# Reading the interface of a minibinder against PAI 2

The starting design is a 93-residue minibinder against the bacterial protease synthase and sporulation protein PAI 2. All structures and binding outcomes here are computed predictions rather than measurements.

Target: MYTPSYFEESRVEVLHDLIDRHSLGVLVTHGGGGLDANHLPFDLQRDGGPLGVLHCHVARVNPVWRDLSDGDEVLVVFRAGEAYISPNWYPSKHERHKQVPTWNYIVAHAHGKVTIRDNAEYVRGVVERLTRRHEASQTIPWSMSDSSESFINTLLQGIVGIEIQVTRLIGKSKLSQNKEVRDILGAGEALRALGEGDISAAMLDHARTMGEPGTT

Starting design: GPLDSFSDFDVEISDEHALTILAWFAGSNPEHSPEDKLFFLETLKELAVRNGASREDREEIERIYQNVKRTGKLSKESKRKISAIVERLLAAQ

Modelled complex:
Amino acid sequence: MYTPSYFEESRVEVLHDLIDRHSLGVLVTHGGGGLDANHLPFDLQRDGGPLGVLHCHVARVNPVWRDLSDGDEVLVVFRAGEAYISPNWYPSKHERHKQVPTWNYIVAHAHGKVTIRDNAEYVRGVVERLTRRHEASQTIPWSMSDSSESFINTLLQGIVGIEIQVTRLIGKSKLSQNKEVRDILGAGEALRALGEGDISAAMLDHARTMGEPGTT
Amino acid sequence: GPLDSFSDFDVEISDEHALTILAWFAGSNPEHSPEDKLFFLETLKELAVRNGASREDREEIERIYQNVKRTGKLSKESKRKISAIVERLLAAQ
């Protein structure tokens, strides 16, 4: 991923937090059938190595796991927001006419090595952890105990796990960091007025830290 | 029907996916409750109709369903018949 220094995020904790908040990732694979992409929920295990382990699952009838071999390199893309930035939102544009359109966005790339986990206990673990995370806000959280053990085990046979040992983890937070504070504020405020809350909040947070001594 | 209620654990339901699960149901030990057996058999009835199963196969599923409804039991013989029907339906996918 092309990542100028202004926009680079390489702090593992920050990228792990991004993955946990935006856990529906894009699994990019290259197998016998060529390039493919699957949109999957990921369970992040932070203590599974220096960069962590990603767990996911696919339907048994999905060919992706048959097109992979253990140790194959894969890419997982996580997206945490995007917005078009009009140059009209930069105060400096109206003075010098040197600002042009762009997109701001937040992404993480996890490169890793695959292990195929065709067993019900692995898949049960992934589904249980994903369920617990996403049910935590419910008054009465759903859990696998809602159904019989034998029923759940039968459903899990239709599913195959994929484990990804993360070997490289990098982020890009493109938030106008190379611009003057007033231009970041102008664009961030315009996005907020349009209801683009995720990118606007990130841009305005960055602008606030630029004014604080010892924060770079 | 039961297929409309069939859960996917974040994977998309297809007839092939559901048939794969039914193959495991038919091959499993008889540890399922009568209610769960009837749920899987209702799913098979729907898939058989939707995928153009023979009248003979649809009638066999119905006989097995009614026997489980009456007795709560799914015999080894009935499991073999279900497996054969599921395999024919999978081959048509």

The binder's N-terminal loop sets Phe9 in a hydrophobic target pocket that includes Val127, Trp142, Met144 and Leu156. Its first helix lies against target Ala59, Val61, Thr154, Leu155 and Gln157. The following loop and second helix meet target Ser148, Ser150, Phe151 and Thr154.

## Step 1: His32 to Phe

With His32 to Phe on the binder, predicted affinity falls below that of the starting design. This loop histidine touches target Ser150 and hydrogen-bonds to Thr154. Phenylalanine's ring cannot make that bond, a plausible cause, although the variant cannot be placed reliably.

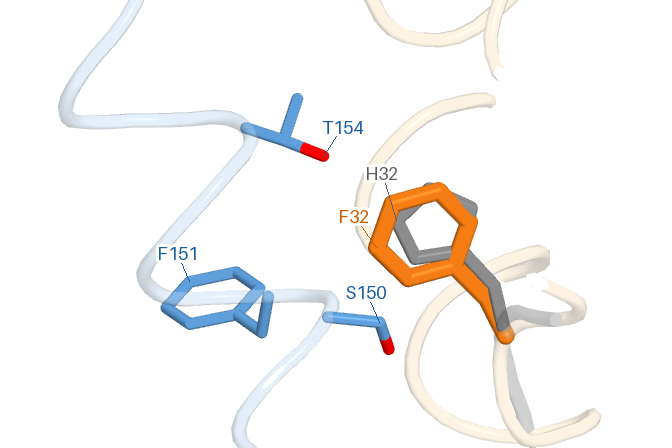
His32 to Phe overlaid on the earlier pose, with the old side chain gray, the new one orange, and target Ser150, Phe151 and Thr154 blue. Each close-up shows one of several predicted models, with close polar atoms joined by dashes; the text counts only contacts that most of the models share.

## Step 2: Phe39 to Leu

Consider Phe39 to Leu: predicted affinity is lowered relative to the start. Phe39, in the second helix, rests against target Phe151. The variant's pose is uncertain, but the smaller leucine may be a poor substitute for contact between aromatic rings.

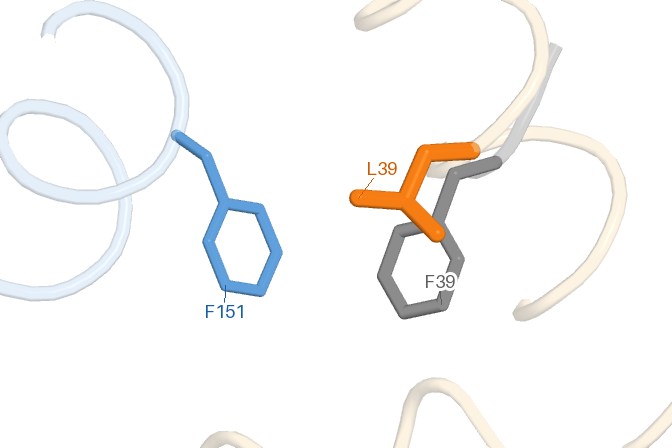
Phe39 to Leu beside target Phe151.

## Step 3: Glu31 to His

When Glu31 to His is modeled, the complex is about as stable as before, so the starting design stays. The loop glutamate only grazes target Ser150, while histidine makes a backbone hydrogen bond to it. A new contact need not bring a gain.

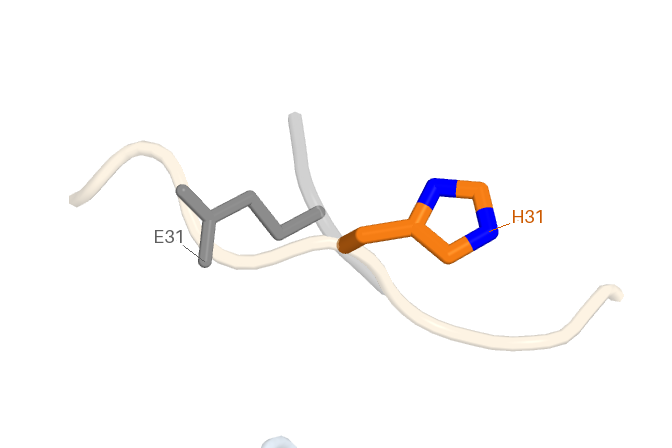
Glu31 to His, with no target residue near enough to draw.

## Step 4: Phe9 to Lys and Trp24 to Asn

All told, the variant with Phe9 to Lys and Trp24 to Asn is predicted to bind more weakly than the start. Phe9 normally fills the hydrophobic pocket, and Trp24 in the first helix lies on target Gln157. Burying a charged lysine would probably be costly, but with paired mutations and no dependable pose, neither can be singled out.

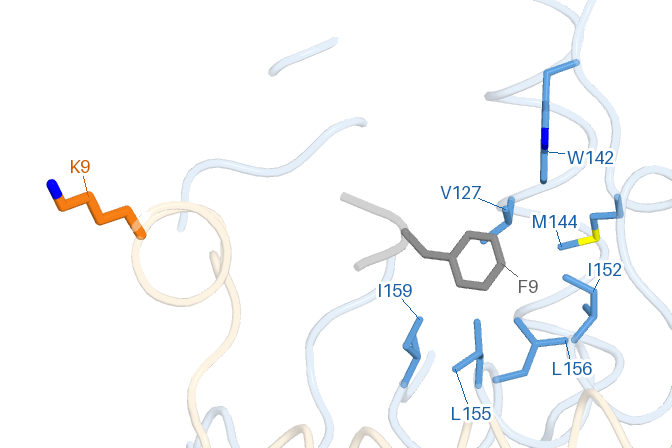
Phe9 to Lys overlaid on the earlier pose, among target residues including Val127, Trp142, Met144 and Leu156.

## Step 5: Asp36 to Ala

With Asp36 to Ala, predicted affinity decreases relative to the start. From the second helix, Asp36 hydrogen-bonds to target Ser148 and touches Phe151. Alanine's methyl group cannot accept a hydrogen bond, which may explain the drop, though the variant's placement is unresolved.

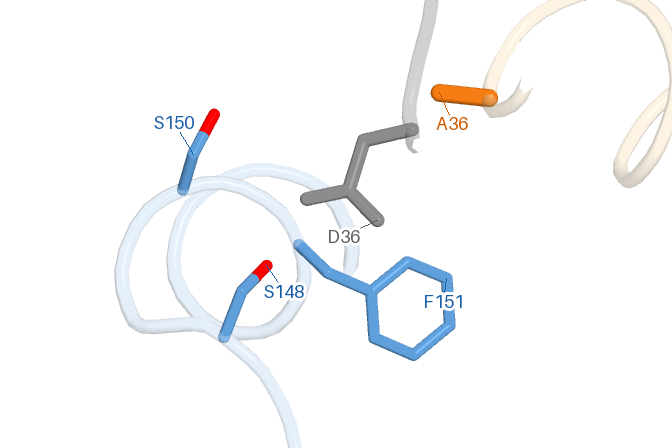
Asp36 to Ala near target Ser148, Ser150 and Phe151.

## Step 6: Asp10 to Phe

Consider Asp10 to Phe: predicted affinity is raised greatly over the start. The loop aspartate touches only target Pro41, whereas phenylalanine also reaches His57 and Leu130. Binder Val11 gains contact with target Ile159 too. A nonpolar ring probably suits this largely hydrophobic patch better than a carboxylate, which is costly to take out of water. This becomes the best design so far.

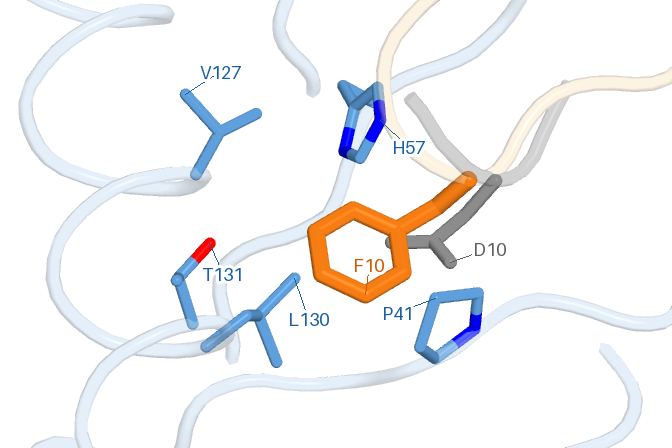
Asp10 to Phe among target Pro41, His57, Val127, Leu130 and Thr131.

## Step 7: Trp24 to Ile and Pro30 to Gln

When Trp24 to Ile and Pro30 to Gln are modeled together, the complex is stabilized. Ile24 keeps tryptophan's contact with target Gln157 and adds Thr154. In the loop, where proline has no lasting contact, Gln30 touches target Ser150 and hydrogen-bonds to Asn153. Binder Glu31 gains a backbone hydrogen bond to target Ser150, while binder His32 loses a hydrogen bond to it. Either mutation could account for the gain, and both are carried forward.

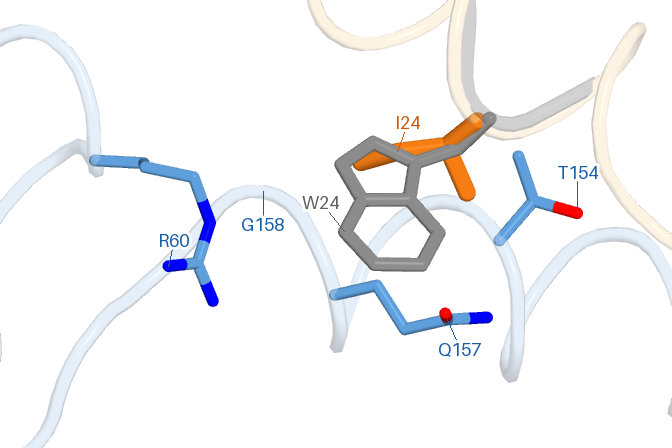
Trp24 to Ile near target Arg60, Thr154, Gln157 and Gly158.

## Step 8: Phe6 to Lys and Glu31 to Leu

Overall, the variant with Phe6 to Lys and Glu31 to Leu is predicted to bind far more weakly than the best design so far. Beforehand, loop residue Phe6 leans on target Leu155, and Glu31 has its backbone bond to target Ser150. No trustworthy pose emerges afterward. Since position 31 tolerates histidine, a charge beside Leu155 is the likelier cause, but this step cannot separate the two.

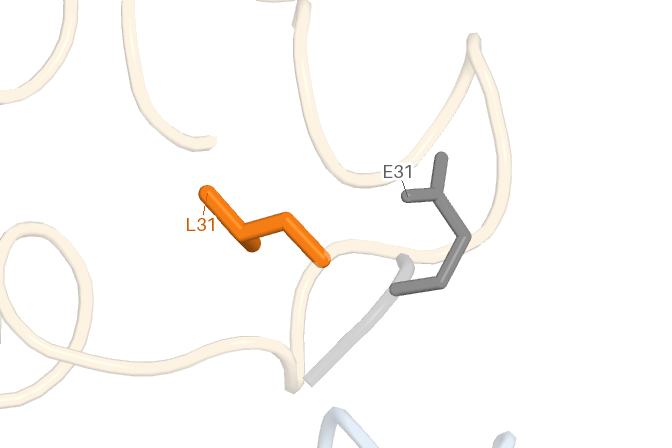
Glu31 to Leu overlaid on the earlier pose, with no target residue close enough to show.

## Step 9: Phe6 to Ser and Asp8 to Glu

With Phe6 to Ser and Asp8 to Glu, predicted affinity decreases. Both loop positions touch target Leu155 in the best design so far, and neither replacement holds a consistent contact, although binder Phe9 picks up target Ile159. Uncovering the nonpolar Leu155 may be what the pair costs.

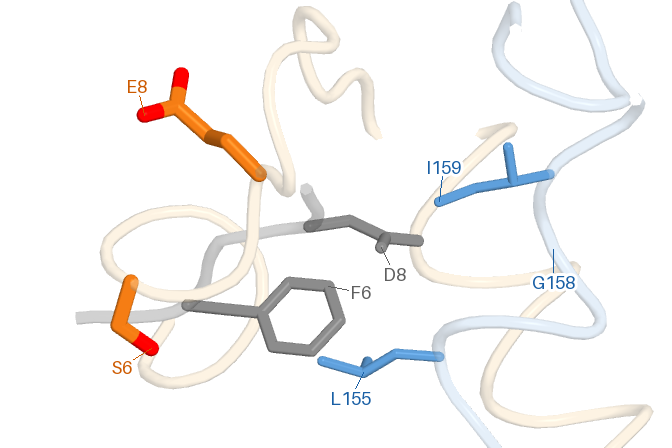
Phe6 to Ser and Asp8 to Glu near target Leu155, Gly158 and Ile159.

## Step 10: Asp8 to Leu and Ala23 to Ser

Take Asp8 to Leu with Ala23 to Ser: predicted affinity is lowered relative to the best design so far. Leu8 keeps target Leu155 and adds Ile159, which binder Val11 loses, and binder His17 gains target Val61. Position 23, in the first helix, has no regular target contact with either side chain. These contacts do not clearly explain the decline.

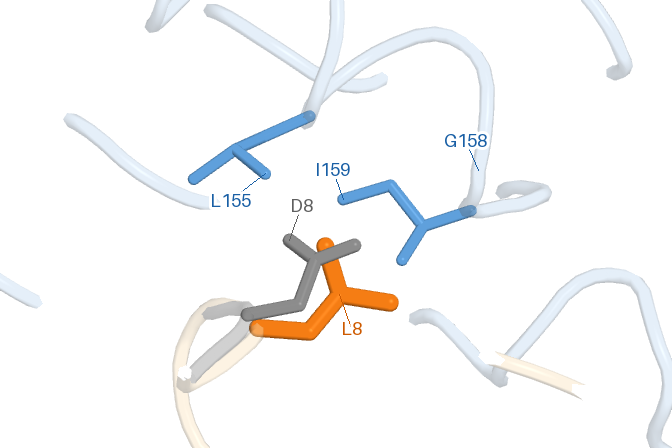
Asp8 to Leu near target Leu155, Gly158 and Ile159.

## Step 11: Asp8 to Gly

When Asp8 to Gly is modeled, the stability of the complex is essentially unaffected, and Asp8 stays. Glycine gives up the contact with target Leu155, so that contact seems to matter little. This hints that losing Phe6 is the problem in step 9, without proving it.

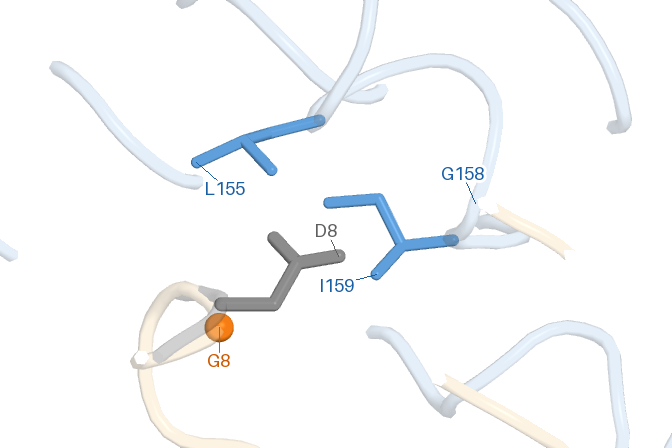
Asp8 to Gly beside target Leu155, Gly158 and Ile159.

## Step 12: Phe10 to Ile

All told, the Phe10 to Ile variant is predicted to bind far more weakly than the best design so far. Isoleucine keeps target Pro41 and His57 but misses Leu130. Among other shifts, binder Phe9 loses its backbone hydrogen bond to target His57. Hydrophobicity alone seems insufficient, as the shorter, branched side chain lacks the ring's reach.

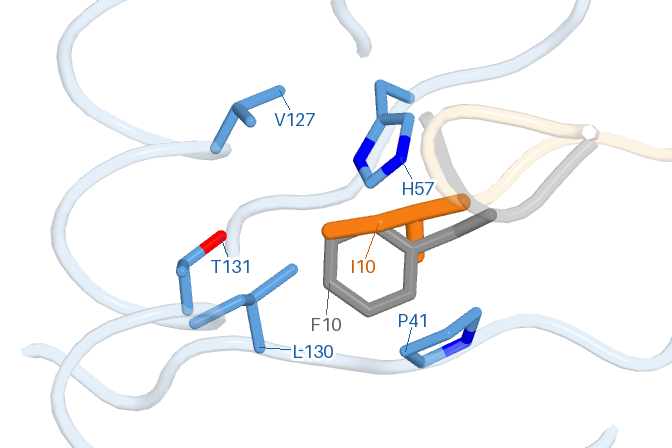
Phe10 to Ile among target residues including Pro41, His57 and Leu130.

## Step 13: Ser33 to Pro

With Ser33 to Pro, predicted affinity increases over the best design so far. The serine has no persistent contact, while proline rests on target Ser148, and binder His32 switches its hydrogen bond from target Thr154 to Ser150. Proline restricts the backbone and may hold this loop in a favorable shape. The mutation is carried forward.

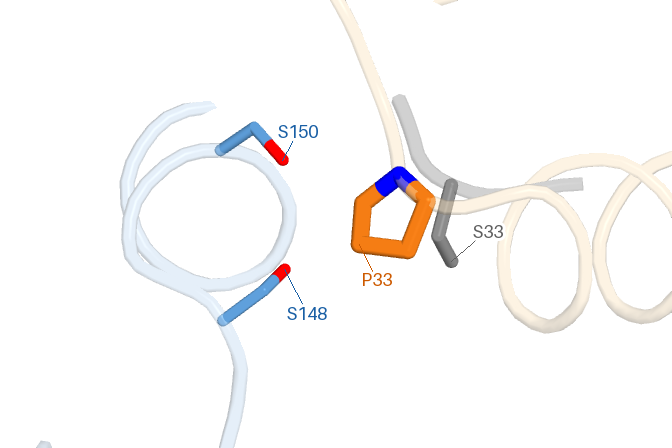
Ser33 to Pro beside target Ser148 and Ser150.

## Step 14: Phe10 to Trp

Consider Phe10 to Trp: predicted affinity is lowered sharply relative to the best design so far. Tryptophan leaves target Pro41, His57 and Leu130 for the pocket used by binder Phe9, which loses target Val127 and Met144. The larger ring may not fit the original site, and so competes with its neighbor.

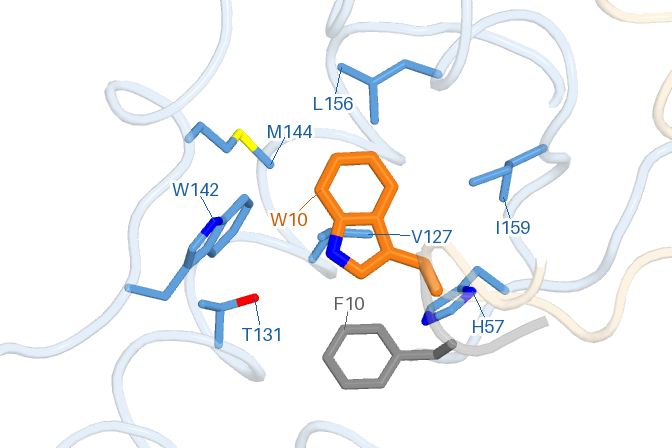
Phe10 to Trp among target residues including Val127, Trp142, Met144 and Leu156.

## Step 15: Gln30 to Trp

When Gln30 to Trp is modeled, the complex is about as stable as with the best design so far, so Gln30 stays. Glutamine at this stage touches only target Ser150, while tryptophan lies against Asn153 and Thr154, apparently an even trade.

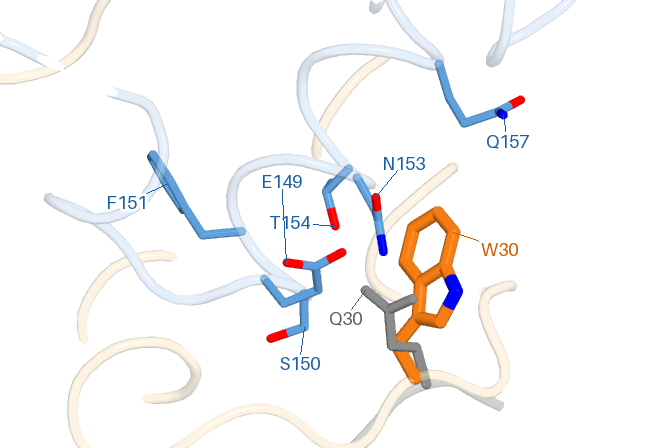
Gln30 to Trp near target residues including Ser150, Asn153 and Thr154.

## The final design and what the target wants

The best design overall carries Asp10 to Phe, Trp24 to Ile, Pro30 to Gln and Ser33 to Pro. Its interface is confidently modeled, and its predicted binding is far better than the start's.

Final design: GPLDSFSDFFVEISDEHALTILAIFAGSNQEHPPEDKLFFLETLKELAVRNGASREDREEIERIYQNVKRTGKLSKESKRKISAIVERLLAAQ

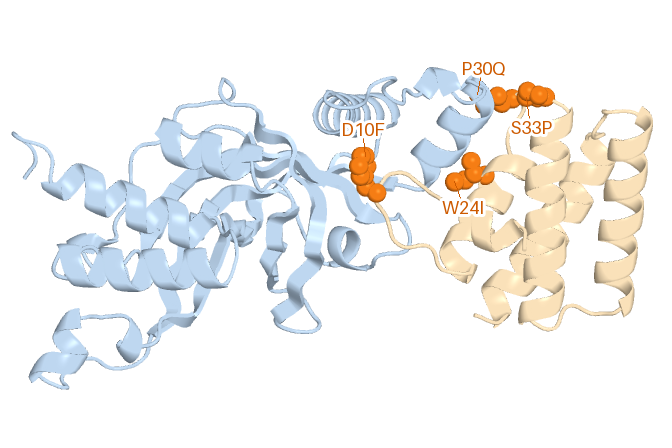
The final complex, with the target pale blue, the binder pale orange, and side chains that differ from the start as orange spheres.

The predictions favor adjacent phenylalanines on the binder: Phe9 in the pocket around target Trp142, and Phe10 against target Pro41, His57 and Leu130. Position 10 is demanding, with aspartate, isoleucine and tryptophan all faring far worse. Aromatic Phe39 is favored against target Phe151, and probably Phe6 against target Leu155.

Around target Ser148, Ser150 and Thr154, the predictions favor hydrogen-bonding side chains at binder positions 32 and 36, proline at 33, and Ile24 paired with Gln30. Binder positions 8, 30 and 31 each tolerate the one substitution tried alone. The predictions argue against making position 32 or 36 nonpolar and, on the weaker evidence of paired mutations, against polar or charged replacements for Phe6 and Phe9.